# A minibinder against a DUF2284 domain-containing protein from Bacillota

Target sequence: MLIEKIINMVDECGFDEHMEIETKDIIFTDDVIGQCLKCPNSGKNYACPPFSGDLEANKSRVLKYSNAMIVNKIMAMPDTREGWENQMKESRARISRLRKELKELPVEVRTGGGCDLCPKCAVLTNEPCRHPEQIRYSMEGSGMDICAMALKLGMTYNAGERGLGYFYMILY

Starting binder, 74 residues: MSSQEKAEKLEHILHILEKAGEKDKAEKVRDLIEKIRAGEYEITDEEFDQLLQVAKVVPLENEKISGNIMMSIF

Structure prediction before any mutation:
């Protein structure tokens, strides 16, 4: 079963929580897209607003899949800059491993931030995207209200001193 | 990391402070970014680390700040 394969890989990659929903139940809001337009990455990446499009364009891309797995890693807040940099490196390695383990499955993996497929996004030199069929769209940049979904599903979004949620989505 | 590269990361700190409603701190960071971008100020590693410490407490006081948002600084 596809879902069992995905769960096995999520568990092997060391994630703490996962919840399965139908894509039609993803909470999309204009407020989240509006906040992403104010983000420093806005206009600097084809996966970010305005290039990612309006709410309907983002819904359409997501609704091509029937199912979503919301995945979370809970990590304690570091005390130092080096700690945060190490946590970022660890998080990047974890998602890279997840993408590698899932690459032969008919799924799409999303996280936060812009598309990282190219070392430097073509938009920065005012050129068309080099891989328009492979843009790595983000959750929040697509208008997904992760905080609201985490609350509704009982997932750990922000536990204060005990740690912060680092969220991912697998569309399948 | 150059001061211009630090200014890029400070833009993310500014965004977090604005989301949290930390208006006075956001204004100070905005002014600092402007000076760095204009070449009028060179921010030290120590000053940058202090600003990271300011951003660190925001998730403790604002439950809408996740790890994904904090990771944008780095």
């Amino acid at each position: 079963m596809l879902i069992e394969k995905i769960i096995n890989m999520v568990d092997e990659c060391g994630f703490d929580e996962h919840m399965e929903i139908e894509t039609k139940d993803i909470i999309f809001t204009d407020d989240v897209i509006g906040q992403c337009l104010k983000c420093p990455n806005s206009g600097k990446n084809y996966a970010c607003p305005p290039f990612s499009g309006d709410l309907e364009a983002n819904k359409s891309r997501v609704l091509k899949y029937s199912n979503a797995m919301i995945v979370n890693k809970i990590m304690a807040m570091p005390d130092t800059r080096e700690g945060w940099e190490n946590q970022m490196k660890e998080s990047r390695a974890r998602i890279s491993r997840l993408r590698k383990e899932l690459k032969e499955l008919p799924v799409e993996v999303r996280t936060g931030g812009g598309c990282d497929l190219c070392p430097k996004c073509a938009v920065l030199t005012n050129e068309p995207c080099r891989h328009p069929e492979q843009i790595r769209y983000s959750m929040e940049g697509s208008g997904m209200d992760i905080c609201a979904m985490a609350l509704k599903l009982g997932m750990t979004y922000n536990a204060g001193e005990r740690g912060l949620g680092y969220f991912y989505m697998i569309l399948y | 990391m150059s001061s211009q590269e630090k200014a890029e990361k400070l833009e993310h700190i500014l965004h977090i402070l604005e989301k949290a409603g930390e208006k006075d701190k956001a204004e100070k960071v905005r002014d600092l970014i402007e000076k760095i971008r204009a070449g009028e100020y060179e921010i030290t590693d120590e000053e940058f680390d202090q600003l990271l410490q300011v951003a660190k407490v925001v998730p403790l006081e604002n439950e809408k700040i996740s790890g994904n948002i904090m990771m944008s600084i780095f």

The target site includes a helical face bearing Arg81, Trp84 and Met88, a region of strands and loops from Tyr157 to Tyr168, and a patch around Pro40. The binder meets the first two with its third and fourth helices and adjoining loops, and the patch with its first helix.

All structures and binding effects here are model predictions, not experimental findings. Each mutant is made from, and compared with, the working design: the best binder up to that point.

## The connecting loop and the flanking helices

The first mutant changes Ser66 to Tyr in the loop before the binder's fourth helix, where the serine lies against target Tyr157. Computed binding goes down sharply, and the mutant cannot be placed reliably on the target. An aromatic ring may be too large for this spot.

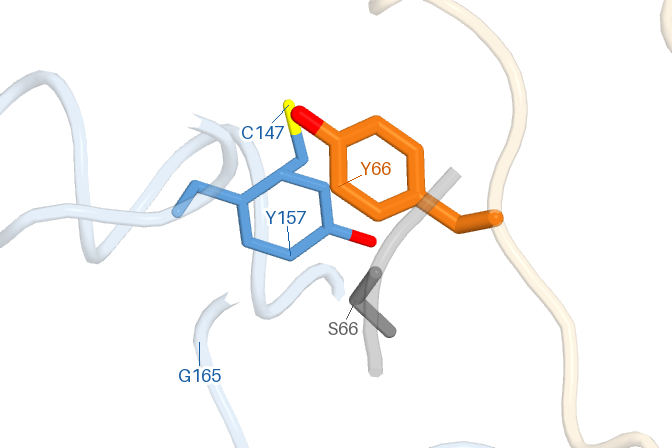
Ser66 to Tyr, overlaid on the earlier pose near target Cys147, Tyr157 and Gly165, with the old side chain gray, the new one orange and target residues blue. In every panel, a dashed line is a polar contact in that particular model; the description keeps to bonds found in a majority of the models.

The next combines Glu8 to Gln with Asp49 to Asn. Glu8, in the first helix, has no consistent partner, while Asp49, in the third, forms a salt bridge with target Arg81. The pair is predicted to weaken binding, and the pose becomes uncertain. Losing the charge opposite Arg81 is a plausible cause, though neither mutation is tested alone.

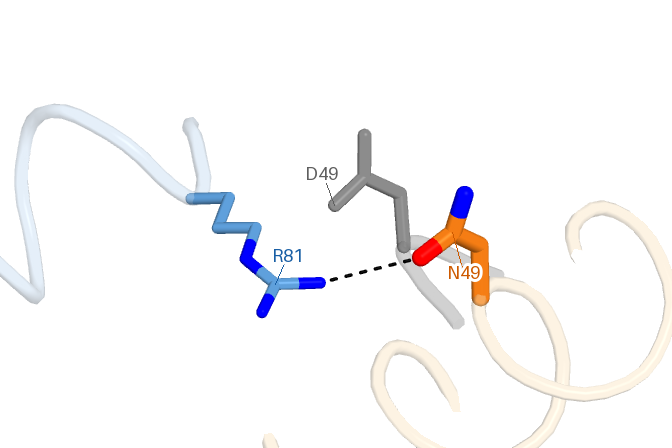
Asp49 to Asn beside target Arg81.

Lys19 to Asn accompanies Ser66 to Met. The lysine only grazes target Gln35 from the first helix, and the serine rests on target Tyr157. This mutant is far inferior by the score, with no dependable pose. Crowding at position 66 would fit the tyrosine result, but Asn19 may contribute.

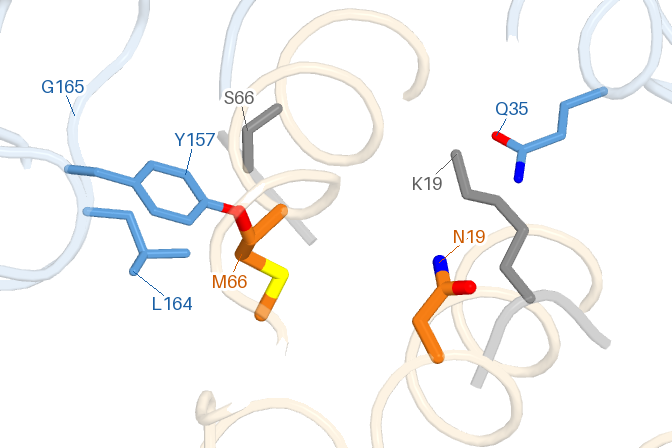
Ser66 to Met and Lys19 to Asn, with target Gln35, Tyr157, Leu164 and Gly165.

## The third helix and its neighbors

Pro59 to Met alters a third-helix residue that contacts target Met77 and Leu164 and hydrogen-bonds through its backbone to Asn158. The mutation is predicted to stabilize the complex greatly, and it enters the working design. Of those partners, Met59 keeps only Leu164. Binder Asp49 also trades its salt bridge for contact with target Thr80 and a hydrogen bond to the Arg81 backbone. These contacts do not explain the gain; methionine may simply suit a helix better than proline, which lacks an amide hydrogen.

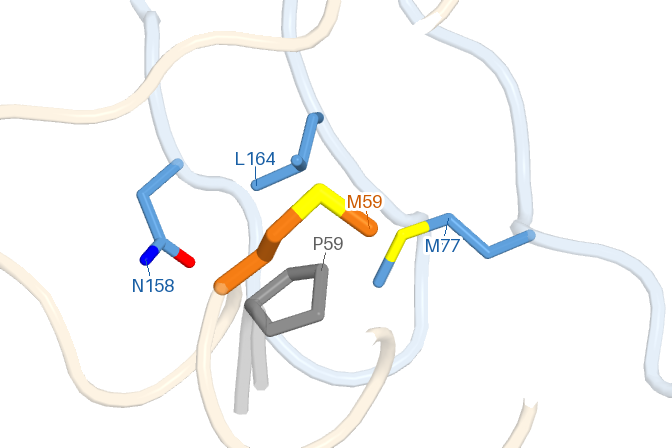
Pro59 to Met among target Met77, Asn158 and Leu164.

Phe48 to Glu is paired with Ser66 to Ile. In the working design, Phe48 leans on target Arg81 from the third helix, and Ser66 now touches target Phe167. Computed binding goes down. Yet Glu48 makes a salt bridge with Arg81, and Ile66 reaches target Ile146, Cys147, Tyr157 and Phe167. The added contacts may fail to repay the loss of the ring or the extra bulk in the loop.

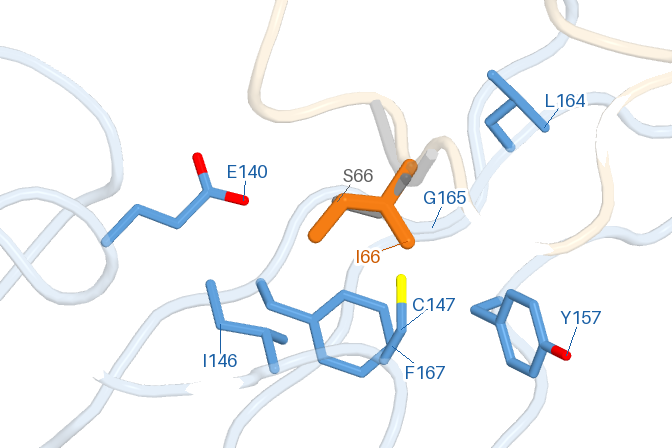
Ser66 to Ile, with target Ile146, Cys147, Tyr157 and Phe167.

Another mutant takes Phe48 to Leu and Asp49 to Asn, both facing target Arg81, with the aspartate also touching Thr80. The combination is predicted to be very harmful. Leu48 hardly reaches Arg81, while Asn49 keeps the hydrogen bond to its backbone. Arginine probably favors having both an aromatic face and a negative charge nearby, and this mutant removes one of each.

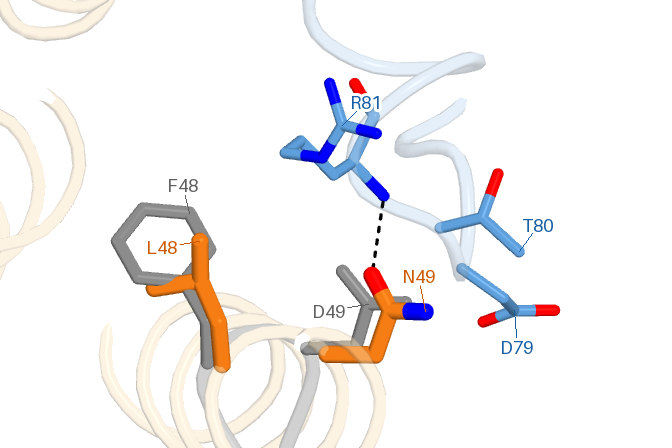
Asp49 to Asn and Phe48 to Leu near target Asp79, Thr80 and Arg81.

Asp49 to Leu comes with Met70 to Tyr. The aspartate sits at target Thr80 and Arg81, and the methionine, in the fourth helix, lies on target Trp84. Together they are predicted to weaken binding severely, and no reliable pose emerges. Leucine lacks the aspartate's polarity and tyrosine is stiffer and bulkier than methionine, so either could be responsible.

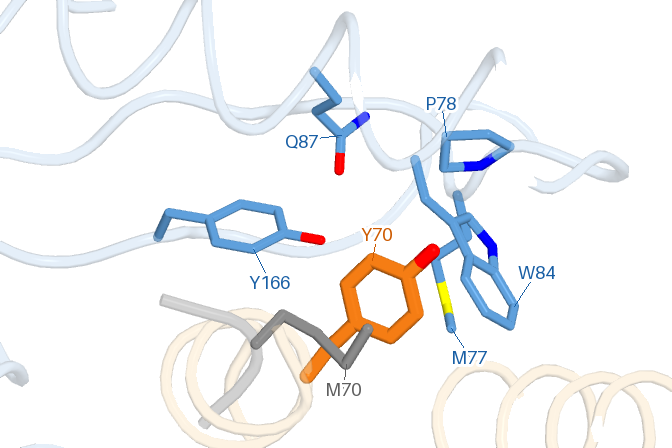
Met70 to Tyr, with target Met77, Trp84 and Tyr166.

## The strand edge and the rim of the site

Lys64 to Ile and Asn68 to Tyr are made together. The loop lysine brushes target Cys147. The asparagine, in the fourth helix, contacts target Glu140, Ile146 and Phe167 and hydrogen-bonds to the Phe167 backbone. By the score, the mutant is much inferior. Ile64 remains peripheral, but Tyr68 lies instead against target Thr111, Gly112, Gly113 and Tyr168. Losing the amide's bond to the strand is the likelier cause.

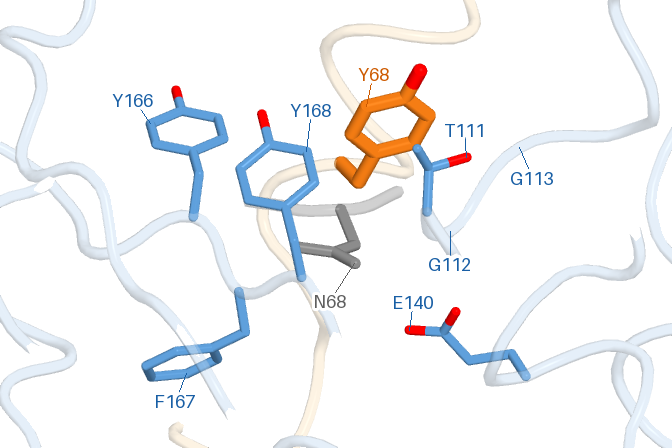
Asn68 to Tyr, with target Thr111, Gly112, Gly113, Phe167 and Tyr168.

Lys56 to Met changes a third-helix residue that touches target Met77, hydrogen-bonds to its backbone and forms a salt bridge with Asp79. The mutation is predicted to destabilize the complex. Met56 lies against target Met77, Pro78, Asp79 and Trp84, but makes neither polar bond. Nonpolar contact appears to be a poor substitute for an amino group here.

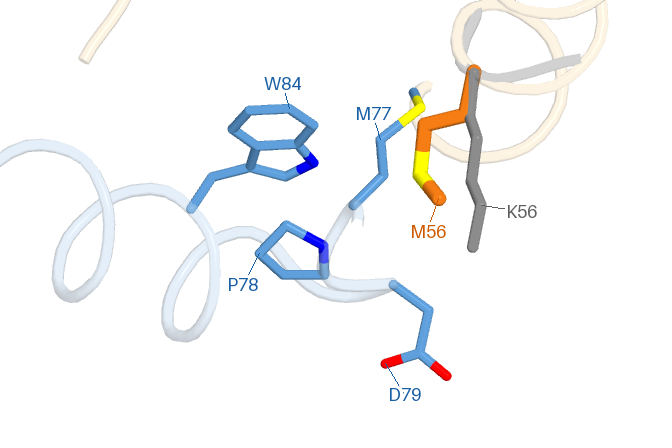
Lys56 to Met beside target Met77, Pro78, Asp79 and Trp84.

His15 to Trp is combined with Glu63 to Tyr. From the first helix, His15 covers target Lys38, Cys39 and Pro40, while the backbone of loop residue Glu63 hydrogen-bonds to target Tyr157. Computed binding is essentially unchanged, and the working design stays as it is. Both keep those contacts, with Trp15 adding a hydrogen bond to the target Gln35 backbone and Tyr63 touching target Asn158. These positions seem to accept large rings without clear benefit.

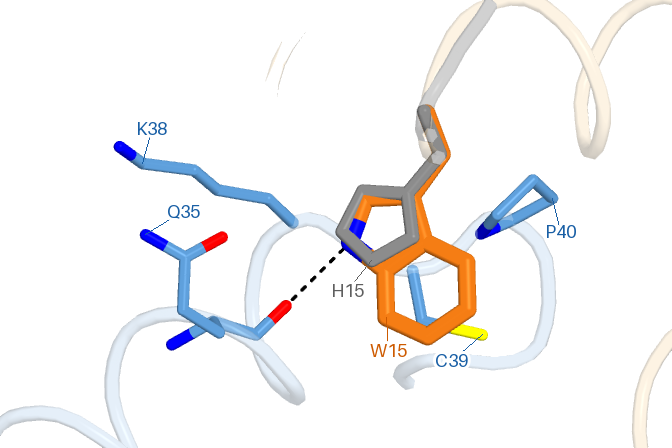
His15 to Trp against target Gln35, Lys38, Cys39 and Pro40.

## The fourth helix and the adjoining loops

Glu63 to Pro is paired with Met71 to Glu. Glu63 has its backbone bond to target Tyr157, and Met71 extends from the fourth helix to target Gly112, Tyr166 and Tyr168. The mutant is superior by the score, and both mutations join the working design. Pro63 only skims the target, whereas Glu71 lies against target Met88, Tyr166 and Tyr168 and hydrogen-bonds to Ser91 and Tyr168. Binder Asp45 and Asp49 now form salt bridges with target Arg81. The polar bonds may help, as may a stiffer loop, but neither mutation can be credited alone.

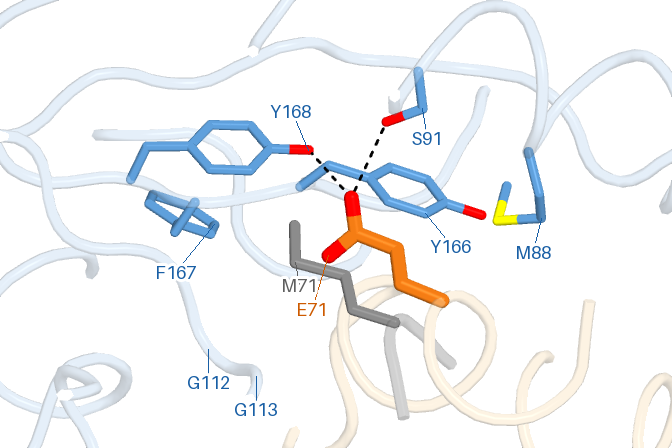
Met71 to Glu among target Met88, Ser91, Tyr166 and Tyr168.

Next come Leu60 to Val and Gly67 to His. The third-helix leucine touches target Met77, Gly160 and Glu161, and the fourth-helix glycine makes a backbone-to-backbone hydrogen bond with target Gly165. The pair is predicted to be harmful. Val60 shifts toward target Leu164, and His67 contacts target Tyr157, Leu164 and Tyr166 while bonding to the Gly165 backbone. Binder Leu52 loses target Arg81 and Trp84, suggesting that the binder shifts to make room.

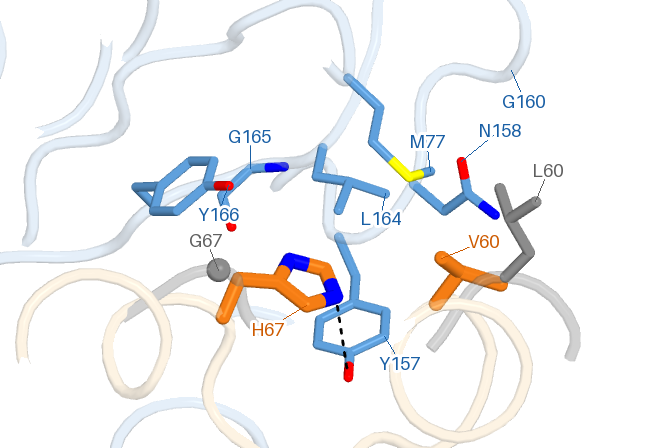
Leu60 to Val and Gly67 to His, with target Met77, Tyr157, Leu164, Gly165 and Tyr166.

Ser72 to Glu and Phe74 to Met alter the binder's tail end. Ser72 just reaches target Asn41, while Phe74 rests on target Arg81, Trp84, Glu85 and Met88, its backbone bonded to Arg92. Computed binding goes down steeply. Glu72 gains a hydrogen bond to Asn41 and Met74 keeps the same partners, although binder Leu52 and Met59 lose target Trp84. The contacts offer little explanation; a flat ring may fill this surface better than a flexible chain.

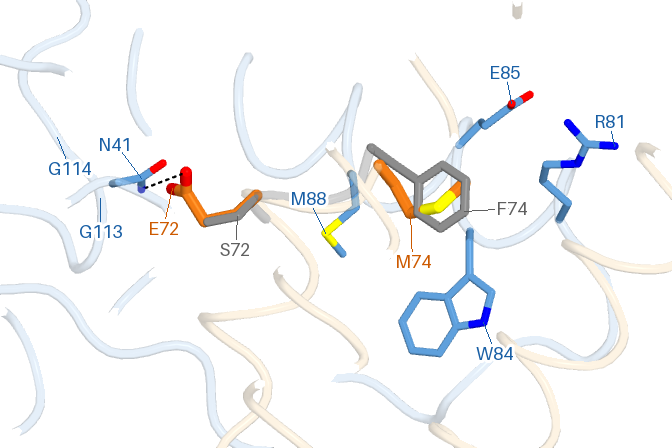
Phe74 to Met and Ser72 to Glu, with target Asn41, Arg81, Trp84, Glu85 and Met88.

Leu60 to Gln goes with Glu71 to Phe. Leu60 contacts target Met77, Gly160 and Glu161, and Glu71 hydrogen-bonds to target Ser91 and Tyr168. The pair is predicted to be harmless but no real gain, and is not kept. Gln60 retains the leucine's partners. Phe71 nestles among target Met88, Ser91, Tyr166 and Tyr168, with a backbone bond to Arg92, so aromatic packing may replace the glutamate's hydrogen bonds.

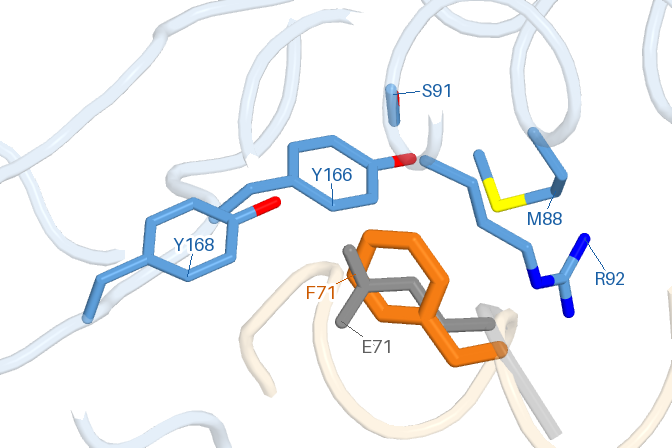
Glu71 to Phe among target Met88, Ser91, Arg92, Tyr166 and Tyr168.

Ile65 to Leu changes a loop residue whose backbone hydrogen-bonds to target Asn158. Computed binding hardly moves, and isoleucine stays. Leu65 makes the same bond, which probably depends little on the branching of the side chain.

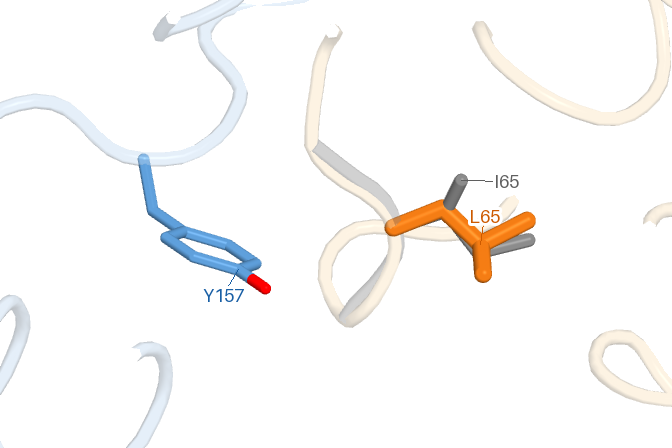
Ile65 to Leu near target Tyr157.

Gly67 to Ser adds a small side chain where the binder's backbone meets that of target Gly165. This is predicted to weaken binding. Ser67 touches target Leu164 and Tyr166 and bonds to the Gly165 backbone, but binder Asp49 loses its salt bridge to target Arg81, and Leu52 leaves Trp84. As with histidine, a side chain here seems to disturb the wider fit.

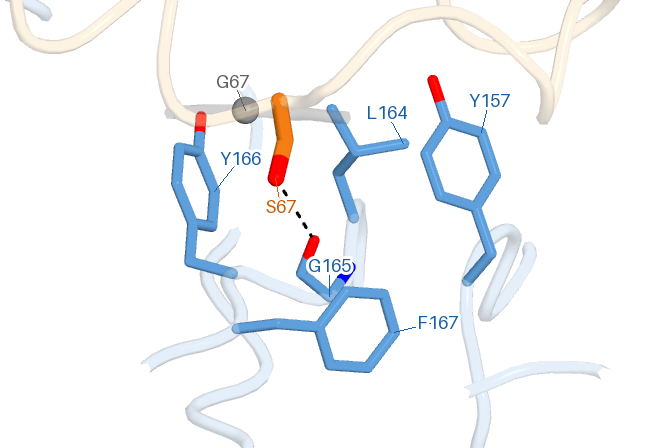
Gly67 to Ser beside target Leu164, Gly165 and Tyr166.

## The interface as a whole

The best design carries Pro59 to Met, Glu63 to Pro and Met71 to Glu. It is far superior to the start by the score, and its interface is modelled with confidence. Here Met59 lies against target Met77 and Trp84, with a backbone bond to Asn158.

Final sequence: MSSQEKAEKLEHILHILEKAGEKDKAEKVRDLIEKIRAGEYEITDEEFDQLLQVAKVVMLENPKISGNIMESIF

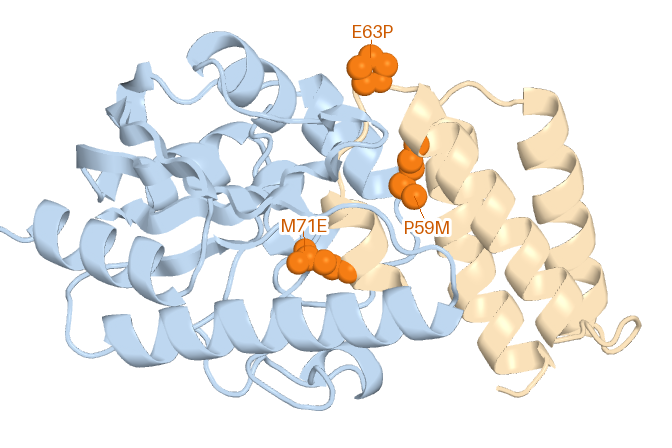
The final complex, with the target pale blue, the binder pale orange and side chains that differ from the start as orange spheres.

Along the target's strand edge, the predictions favor close approach: glycine at binder position 67, a small serine at 66, and Asn68 bonded to the target Phe167 backbone. They prefer methionine to proline at 59, and lysine to methionine at 56, opposite target Asp79.

Paired mutations give less certain support to aromatic Phe48 and acidic Asp49 around target Arg81, and to Met70 and Phe74 on target Trp84. With proline at 63, position 71 accepts glutamate or, alongside Gln60, phenylalanine. Positions 15 and 65 also appear tolerant. The predictions argue against adding bulk at 66 to 68, removing the charges at 49 and 56, or replacing the rings at 48 and 74, even when the replacement makes new contacts.